Substitutions in a minibinder against a DauR-like HTH domain protein

The starting design is a three-helix minibinder of 63 residues, set against a transcriptional regulator DauR-like HTH domain-containing protein. All structures and outcomes here are computed, and none has been tested experimentally.

Target: MTESADHPPAAGDTAAASGNPSATLDHPLVSAVKPLVDAMGAELLGPEQAEQDDVVLAWEGRDVIAVRLPQLSDSLDHILAAMERRHGMPLADLDRKAKQSVVRTLEARGAFSVRHGVETVAGALGVSRFTVYNYLNREHAAKGE

Starting design: PSEFEKQFEELKKYAKDGFDAEGILELVDKMRENAEDYDELIEKFITEFEKFALEVIKKRKKQ

Co-folded model of the target and the binder:
């Protein structure tokens, strides 16, 4: 009758605001690093949420915040090529919803912190830089930023 | 004169016994491993953070 029990959705939805440390936003260390974290597409987490690859920053001997870097293991061009192989077609041929998903994935990987990142992504998607910014703004609005 | 530079100058005011210079150096190292070529503003911020953290560590060793 109902047999879909082997598909547990382990991936977190957008229900949790991006590890929101609102209780610590006034801390001097958080205020100092937040502009950089936001600009590079990194994530702020509570220190208890930190994993092995995250960086925990302390203040006066106490852990205050953790930073999770985007996953940029290769150059942006290599990442774009890998995404084309995954989709089985040029990124420019994707429909609008798929292009928006690609932009979201690339933002999570810090693509827009790379020199000329917006221009490079726009070229690969066959859209204007305005369109890429529009996709990014929709992503930020969904997060409540 | 970016918002990053203003925030960095504020951080220097608080960088006494509490500042985690070693944690900032680890962050900088991981950022450089994460991407080879960041946007120009971000590269400047990385460089300034690293320089300041090293100065803090150097001052601690002189004490």
């Amino acid at each position: 009758m109902t047999e879909s029990a082997d598909h547990p959705p382990a991936a977190g939805d957008t229900a949790a605001a991006s590890g929101n440390p609102s209780a610590t936003l006034d801390h001097p260390l958080v205020s100092a690093v937040k502009p950089l974290v936001d600009a590079m597409g990194a994530e702020l987490l509570g220190p208890e949420q930190a994993e092995q690859d995250d960086v925990v920053l302390a203040w006066e001997g106490r852990d205050v915040i953790a930073v999770r870097l985007p996953q940029l293991s290769d150059s942006l061009d290599h990442i774009l090529a890998a995404m084309e192989r995954r989709h089985g077609m040029p990124l420019a041929d994707l429909d609008r919803k798929a292009k928006q998903s690609v932009v979201r994935t690339l933002e999570a990987r810090g693509a827009f912190s790379v020199r000329h990142g917006v221009e490079t992504v726009a070229g690969a998607l066959g859209v204007s830089r305005f369109t890429v910014y529009n996709y990014l703004n929709r992503e930020h609005a969904a997060k409540g930023e | 004169p970016s918002e990053f530079e203003k925030q960095f100058e504020e951080l220097k005011k608080y960088a006494k016994d509490g500042f985690d210079a070693e944690g900032i150096l680890e962050l900088v190292d991981k950022m450089r491993e994460n991407a080879e070529d960041y946007d120009e503003l971000i590269e400047k911020f990385i460089t300034e953070f690293e320089k300041f953290a090293l100065e803090v560590i150097k001052k601690r060793k002189k004490q």

Binder helices 1 and 3 lie along the target helix bearing Ala32, Pro35, Leu36, Ala39 and Met40. Helix 2 covers target strand residues Val55, Leu57 and Val67 and reaches Leu69. In the binder's first loop, Gly18 and Asp20 hydrogen bond to the backbone of target Glu60 and Ala58, respectively. Substitutions always refer to the binder, and each step starts from the running best.

Against the starting design, p.Leu11Met/p.Lys30Met/p.Phe45Ile likely ties on binding. In helix 1, Met11 extends leucine's contact with target Ala32 to Pro28, Leu29 and Trp59. In helix 2, Met30 adds target Met40 and Leu69 to lysine's Val55, while Ile45 in helix 3 keeps target Leu36. The pose shifts and other contacts disappear, perhaps cancelling the gains. The starting design stays.

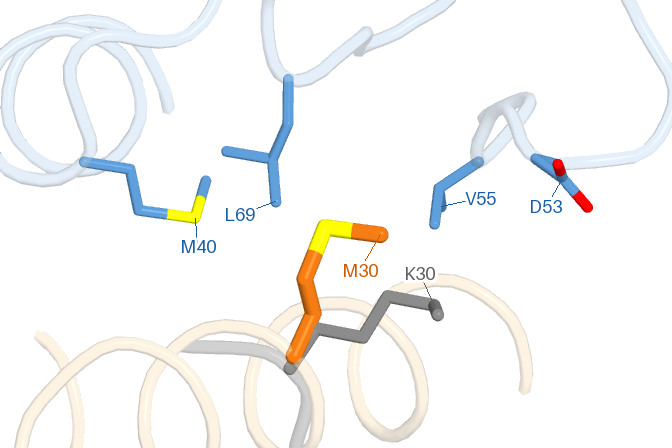
p.Lys30Met near target Met40, Val55 and Leu69, with the old binder overlaid on the new pose (old side chain gray, new orange, target blue). Throughout, dashed lines are the polar contacts of just the one model drawn; the description keeps to bonds found in a majority of the models.

Next to the running best, the p.Ala15Asn/p.Asn34Ile/p.Phe45Met variant is predicted to bind far better. Loop residue Asn15 brushes target Trp59 and Glu60, where alanine had no steady partner. Ile34, in helix 2, gives up asparagine's hydrogen bonds to the target backbone at Pro70 and Leu72 but retains Leu69, a natural partner for a hydrocarbon side chain. Flexible Met45 adds target Pro35 to Leu36. The credit cannot be divided, and all three carry forward.

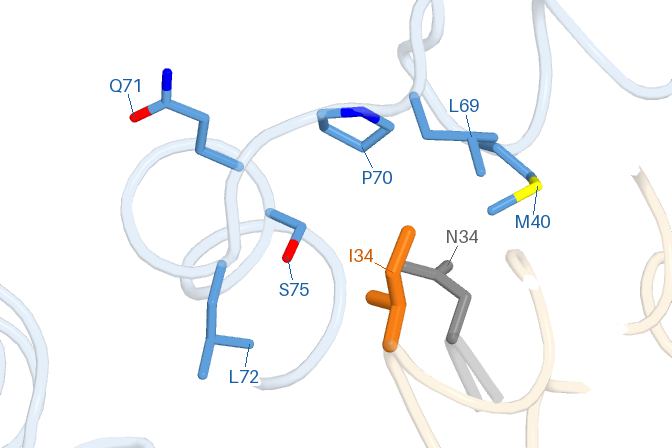
p.Asn34Ile beside target Met40, Leu69, Pro70 and Leu72.

With p.Leu27Phe, the modelled complex seems more loosely bound. Leucine in helix 2 rests on target Val55 and Val67; the ring keeps Val67 and trades Val55 for Val33, Leu36 and Val37. Touching more residues does not help, possibly because the ring crowds a space that leucine already fits. Leu27 stays.

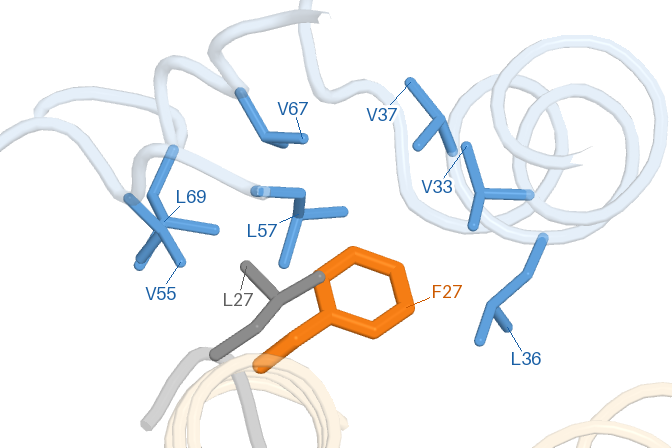
p.Leu27Phe among target Val33, Leu36, Val37, Val55 and Val67.

The p.Ile24Met/p.Glu26Lys/p.Met45Phe variant is expected to bind worse. In helix 2, Met24 only grazes target Leu29, Val33 and Leu57, whereas isoleucine sat against Leu57, and Lys26 loses glutamate's contact with target Val55. Phe45 keeps target Leu36 but drops Pro35. Any of these losses could matter, and none of the substitutions is kept.

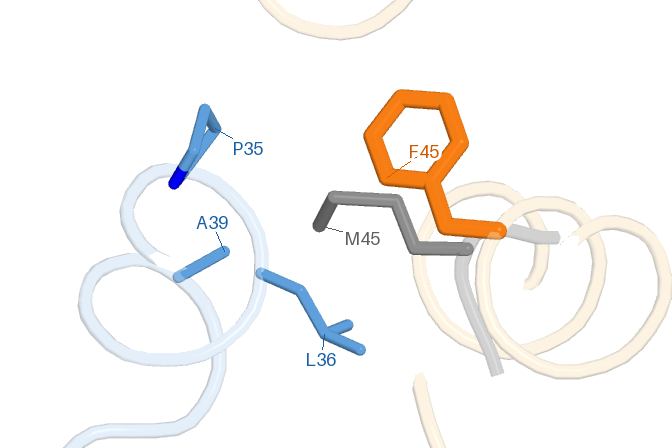
p.Met45Phe beside target Pro35, Leu36 and Ala39.

In the presence of p.Phe19Leu, predicted binding appears enhanced. Both side chains lean on target Trp59 from the first loop, but neighboring binder Asp20 now gains a backbone-to-backbone hydrogen bond with target Ala58. The smaller leucine may let the loop settle against the strand. It joins the running best.

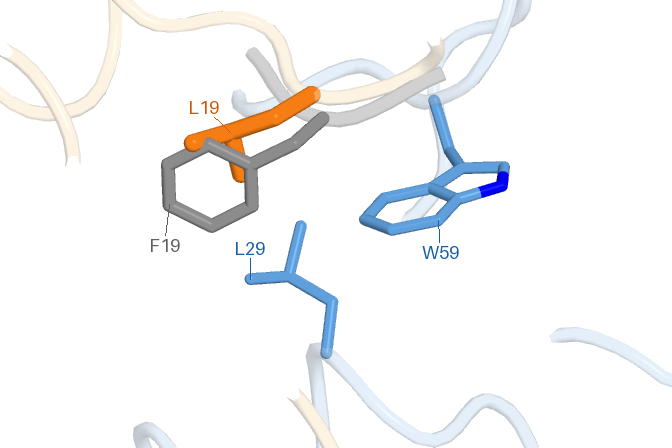
p.Phe19Leu near target Leu29 and Trp59.

Against the running best, p.Ile24Phe likely loses heavily on binding. The ring keeps target Leu57 and adds Leu29, but binder Asp20 loses a hydrogen bond to the target Ala58 backbone, and binder Phe49 leaves target Ala32. A rigid, bulky group here probably disturbs the surrounding fit. Ile24 remains.

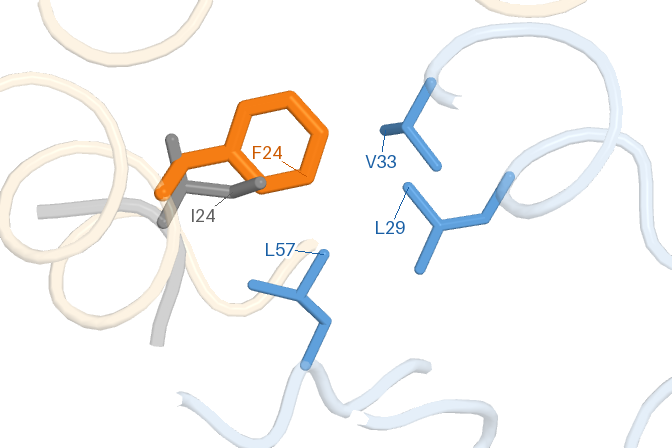
p.Ile24Phe near target Leu29, Val33 and Leu57.

Next to the running best, the p.Gln7Ile/p.Phe8Asp/p.Met31Asn variant is predicted to bind much worse. It cannot be placed reliably on the target. Previously, Gln7 and Phe8 in helix 1 met target Ser31 and, faintly, Ala32, while Met31 in helix 2 bridged target Leu36, Met40 and Leu69. Making two hydrophobic residues polar could damage the fold or the interface. The variant is dropped.

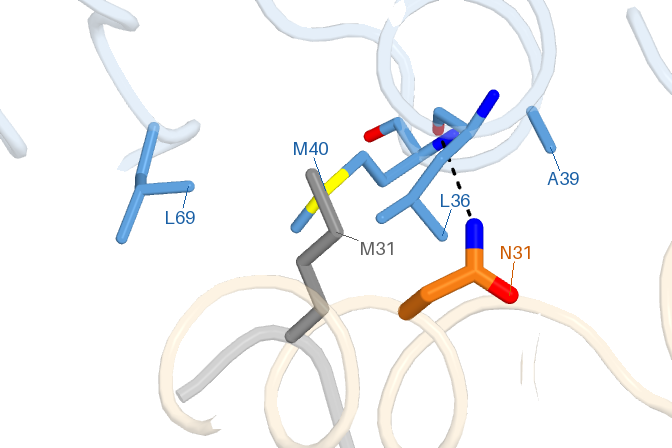
p.Met31Asn among target Leu36, Met40 and Leu69.

With p.Tyr14Lys/p.Glu26Asp/p.Glu36Ile, the modelled complex seems more tightly bound. Lys14 in helix 1 keeps tyrosine's contact with target Pro28 but releases Trp59, which binder Asn15 now lies against. The shorter Asp26 only skims target Val55. In the second loop, where glutamate had no steady partner, Ile36 contacts target Arg109 and hydrogen bonds to it through its own backbone. That new anchor may contribute, though it is not isolated. All three carry forward.

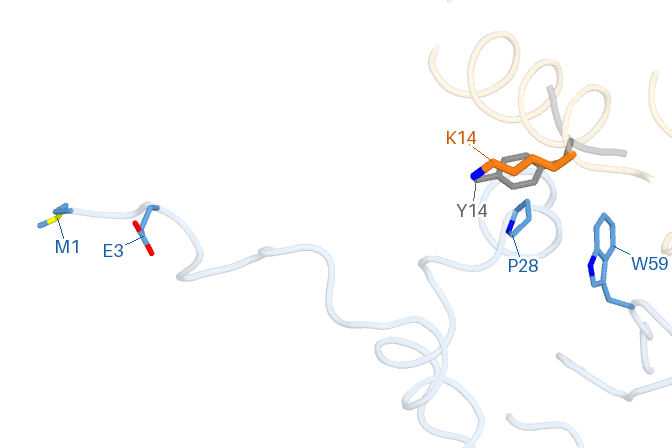
p.Tyr14Lys near target Pro28 and Trp59.

The p.Lys14Glu/p.Asp20Val/p.Ile36Val variant is expected to bind far worse. Glu14 touches target Pro28 and Trp59. Val20 lacks aspartate's carboxylate to bond with the target Ala58 backbone and meets Leu29 and Trp59 instead, while binder Gly18 loses its bond to target Glu60. Val36 leaves target Arg109 for Met83 and Arg86. Losing anchors in both loops is a plausible cause, and the running best stands.

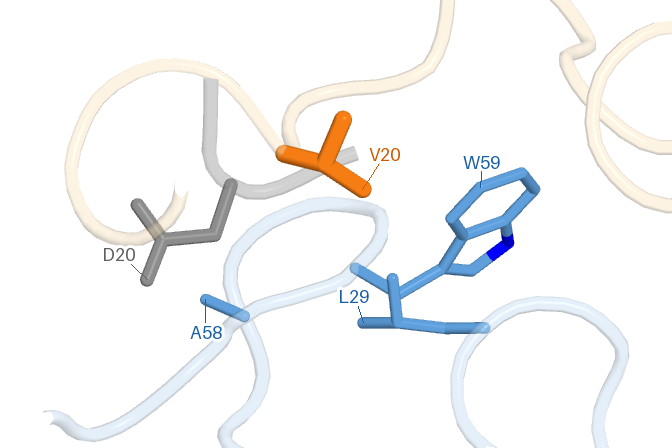
p.Asp20Val near target Leu29, Ala58 and Trp59, with the old binder overlaid on the new pose.

In the presence of p.Pro1Ser/p.Ile24Met/p.Ile42Val, predicted binding appears about the same. Position 1 has no steady target contact either way. Met24 again makes only light contacts, and Val42 in helix 3 loosens isoleucine's hold on target Ala39 and Met40. Binder Asp20 loses its bond to target Ala58, perhaps offset by a new one from binder Asn15 to target Glu60. Nothing is adopted.

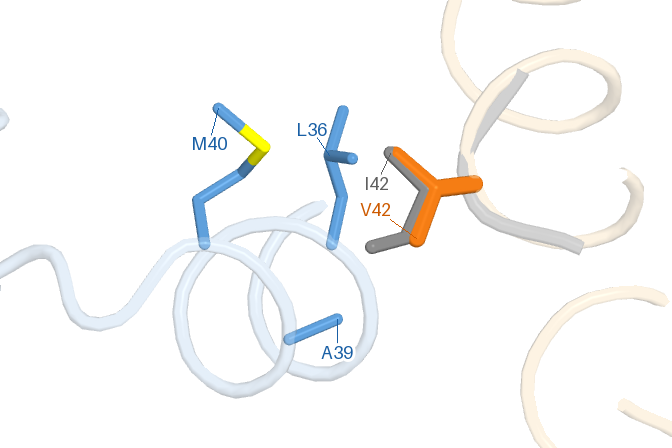
p.Ile42Val near target Leu36, Ala39 and Met40, with the old binder overlaid on the new pose.

Against the running best, p.Phe8Tyr/p.Ile24Leu/p.Ile42Tyr likely loses on binding by a wide margin. No dependable pose emerges. Tyr42 may be too large for isoleucine's place against target Ala39 and Met40, but the added hydroxyl at position 8 and the altered branching beside target Leu57 could also be responsible. All three are discarded.

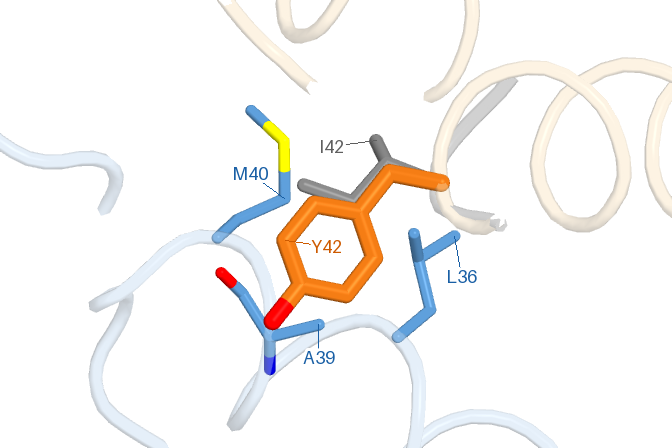
p.Ile42Tyr near target Leu36, Ala39 and Met40, with the variant overlaid on the earlier pose.

Next to the running best, the p.Leu27Trp/p.Tyr38Phe/p.Ile46Val variant is predicted to bind far worse. Trp27 keeps target Val55 and Val67 and spreads onto Val33, Leu36, Val37 and Leu57. Loop residue Phe38 swaps a faint contact with target Ala108 for Met40, and Val46 in helix 3 retains target Leu36. Crowding at position 27 would agree with the phenylalanine result, although it is not isolated here. The variant is set aside.

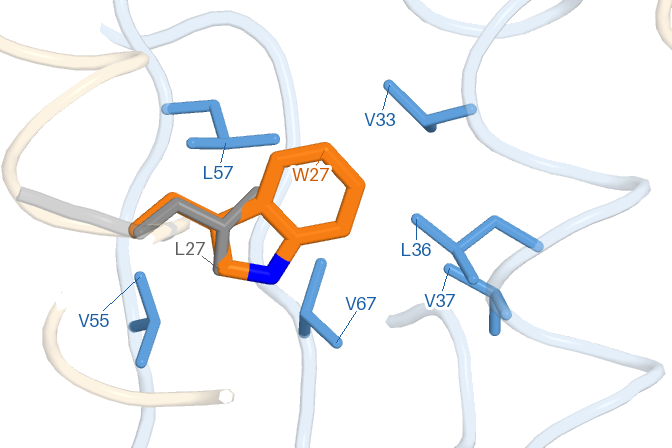
p.Leu27Trp among target Val33, Leu36, Val55, Leu57 and Val67, with the old binder overlaid on the new pose.

With p.Phe8Tyr/p.Ile36Arg/p.Ile46Ser, the modelled complex seems much more loosely bound. Its arrangement is too uncertain to assign contacts. Arg36 would bring a positive charge to target Arg109, and Ser46 removes a hydrophobic partner of target Leu36. Either could hurt, as could Tyr8, and none is kept.

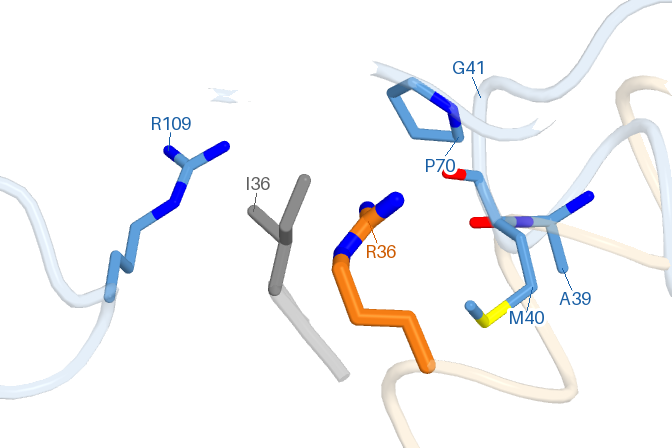
p.Ile36Arg near target Met40, Pro70 and Arg109, with the variant overlaid on the earlier pose.

The p.Phe8Tyr/p.Ile34Leu/p.Phe49Ile variant is expected to bind much worse. Tyr8 loses a faint contact with target Ala32. Leu34 keeps target Leu69 and Pro70 but misses Met40, which isoleucine reaches in the running best. In helix 3, Phe49 covered target Ala32, Val33 and Leu36, whereas Ile49 only grazes the last two. Thinner hydrophobic coverage may explain the decline. The running best is unchanged.

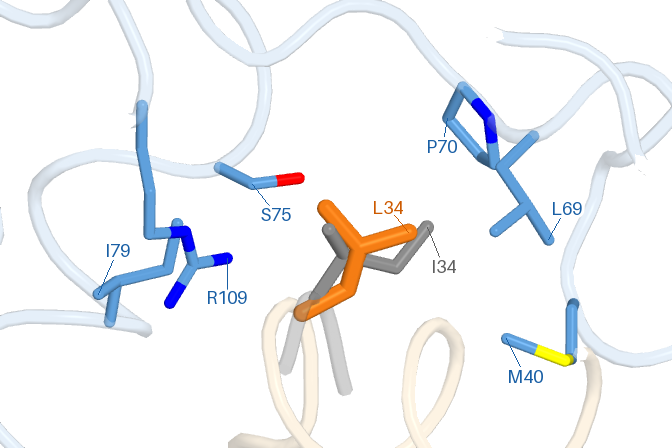
p.Ile34Leu beside target Met40, Leu69 and Pro70, with the old binder overlaid on the new pose.

In the presence of p.Leu27Glu/p.Ala35Leu/p.Ile36Trp, predicted binding appears greatly diminished. The binder finds no convincing position. Glu27 would put a charge against target Val55 and Val67, which is generally costly, while Leu35 and Trp36 add bulk to the loop near target Met40 and Arg109. Their effects cannot be separated, and all are dropped.

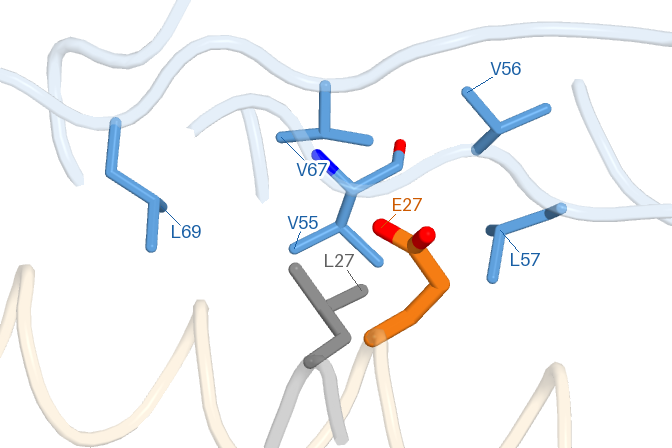
p.Leu27Glu near target Val55, Leu57 and Val67, with the variant overlaid on the earlier pose.

Against the running best, p.Ile42Val alone likely loses on binding. One carbon smaller than isoleucine, valine only brushes target Leu36, Ala39 and Met40. It probably underfills the site, a cost that its companion substitutions may have masked in the earlier tie. Ile42 stays.

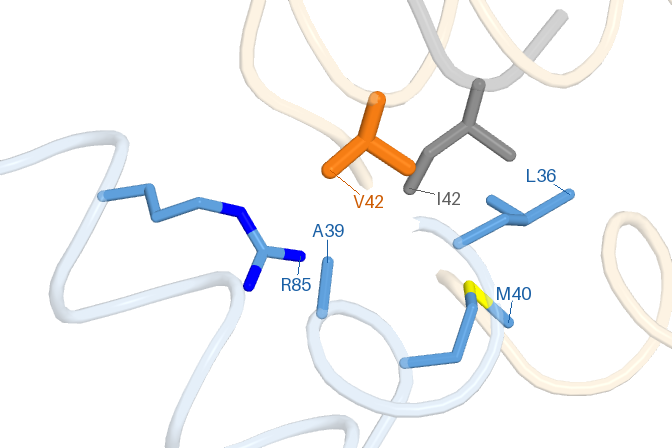
p.Ile42Val beside target Leu36, Ala39 and Met40.

Next to the running best, the p.Phe4Tyr/p.Asp20Glu/p.Tyr38Phe variant is predicted to bind far worse. Tyr4 in helix 1 keeps target Pro35. The longer Glu20 bonds to the target backbone at Gly61 and holds Ala58 through its own backbone. Phe38 has no steady partner, and binder Gln7 leaves target Ala32. These modest differences do not explain so large a drop. The variant is not retained.

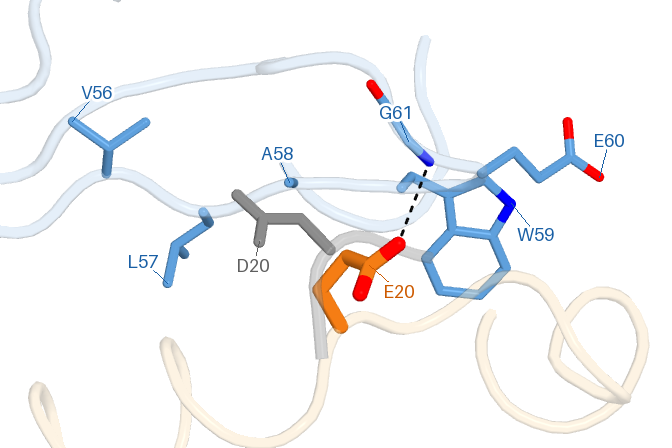
p.Asp20Glu near target Ala58, Trp59, Glu60 and Gly61.

With p.Asn15Leu/p.Ile34Pro/p.Phe49Asn, the modelled complex seems far more loosely bound. No trustworthy pose remains. Leu15 alters a partner of target Trp59, Pro34 may distort the end of helix 2, and Asn49 replaces the ring over target Ala32, Val33 and Leu36 with a small polar group. The cause is unresolved, and the running best holds.

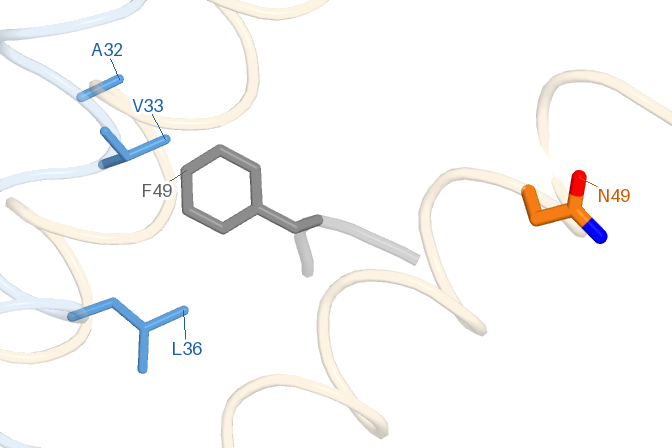
p.Phe49Asn near target Ala32, Val33 and Leu36, with the variant overlaid on the earlier pose.

The p.Asp37Lys variant is expected to bind far worse. It cannot be positioned with confidence, yet loop residue Asp37 had no steady target contact, so contacts offer no explanation. Reversing the charge might repel nearby target Arg109 or unsettle the binder's loop. Asp37 stays.

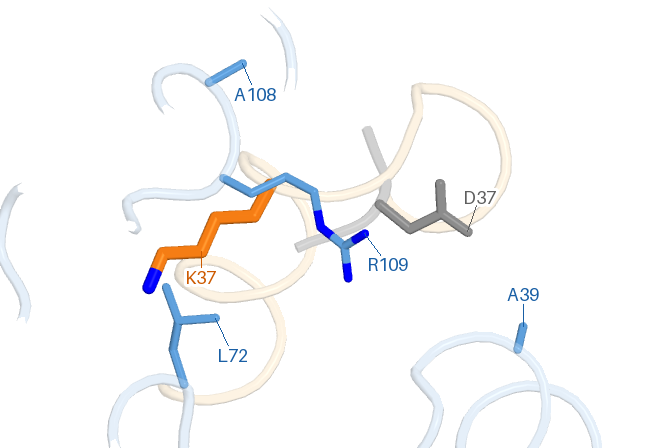
p.Asp37Lys near target Leu72, Ala108 and Arg109, with the variant overlaid on the earlier pose.

The best design overall carries p.Tyr14Lys/p.Ala15Asn/p.Phe19Leu/p.Glu26Asp/p.Asn34Ile/p.Glu36Ile/p.Phe45Met. It is predicted to bind far better than the start, with a confidently modelled interface.

Final design: PSEFEKQFEELKKKNKDGLDAEGILDLVDKMREIAIDYDELIEKMITEFEKFALEVIKKRKKQ

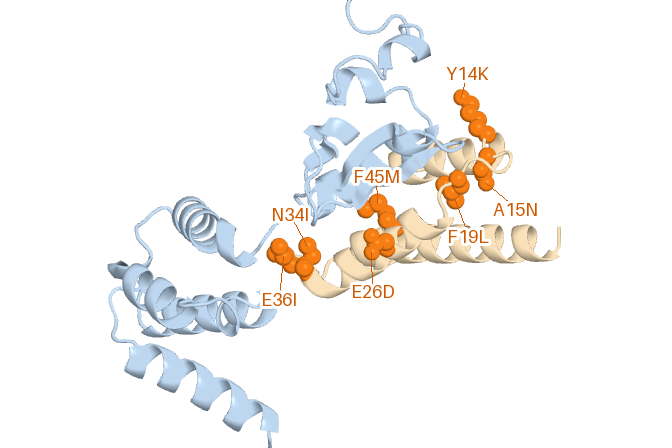
The final complex, with the target pale blue, the binder pale orange and side chains that differ from the start as orange spheres.

The predictions favor a binder that covers this target's hydrophobic helix and strands with closely fitted side chains. Binder Met31, Ile34, Ile42, Met45, Ile46 and Phe49 cover the patch around target Leu36, Met40 and Leu69, with Phe4 and Leu11 farther along the target helix. Medium aliphatic residues suit the strands, with binder Ile24 on target Leu57 and binder Leu27 on target Val55 and Val67. In the loops, the favored arrangement has binder Leu19 against target Trp59, binder Gly18 and Asp20 bonded to the target backbone, and binder Ile36 at target Arg109, although several of these preferences rest on combined substitutions.

Single substitutions argue against phenylalanine at binder positions 19, 24 and 27, valine at 42 and lysine at 37. Combined ones suggest, less firmly, avoiding tyrosine at 8 and polar residues at 27, 31, 46 and 49. Throughout, the predictions favor a good fit and intact loop anchors over simply touching more of the target.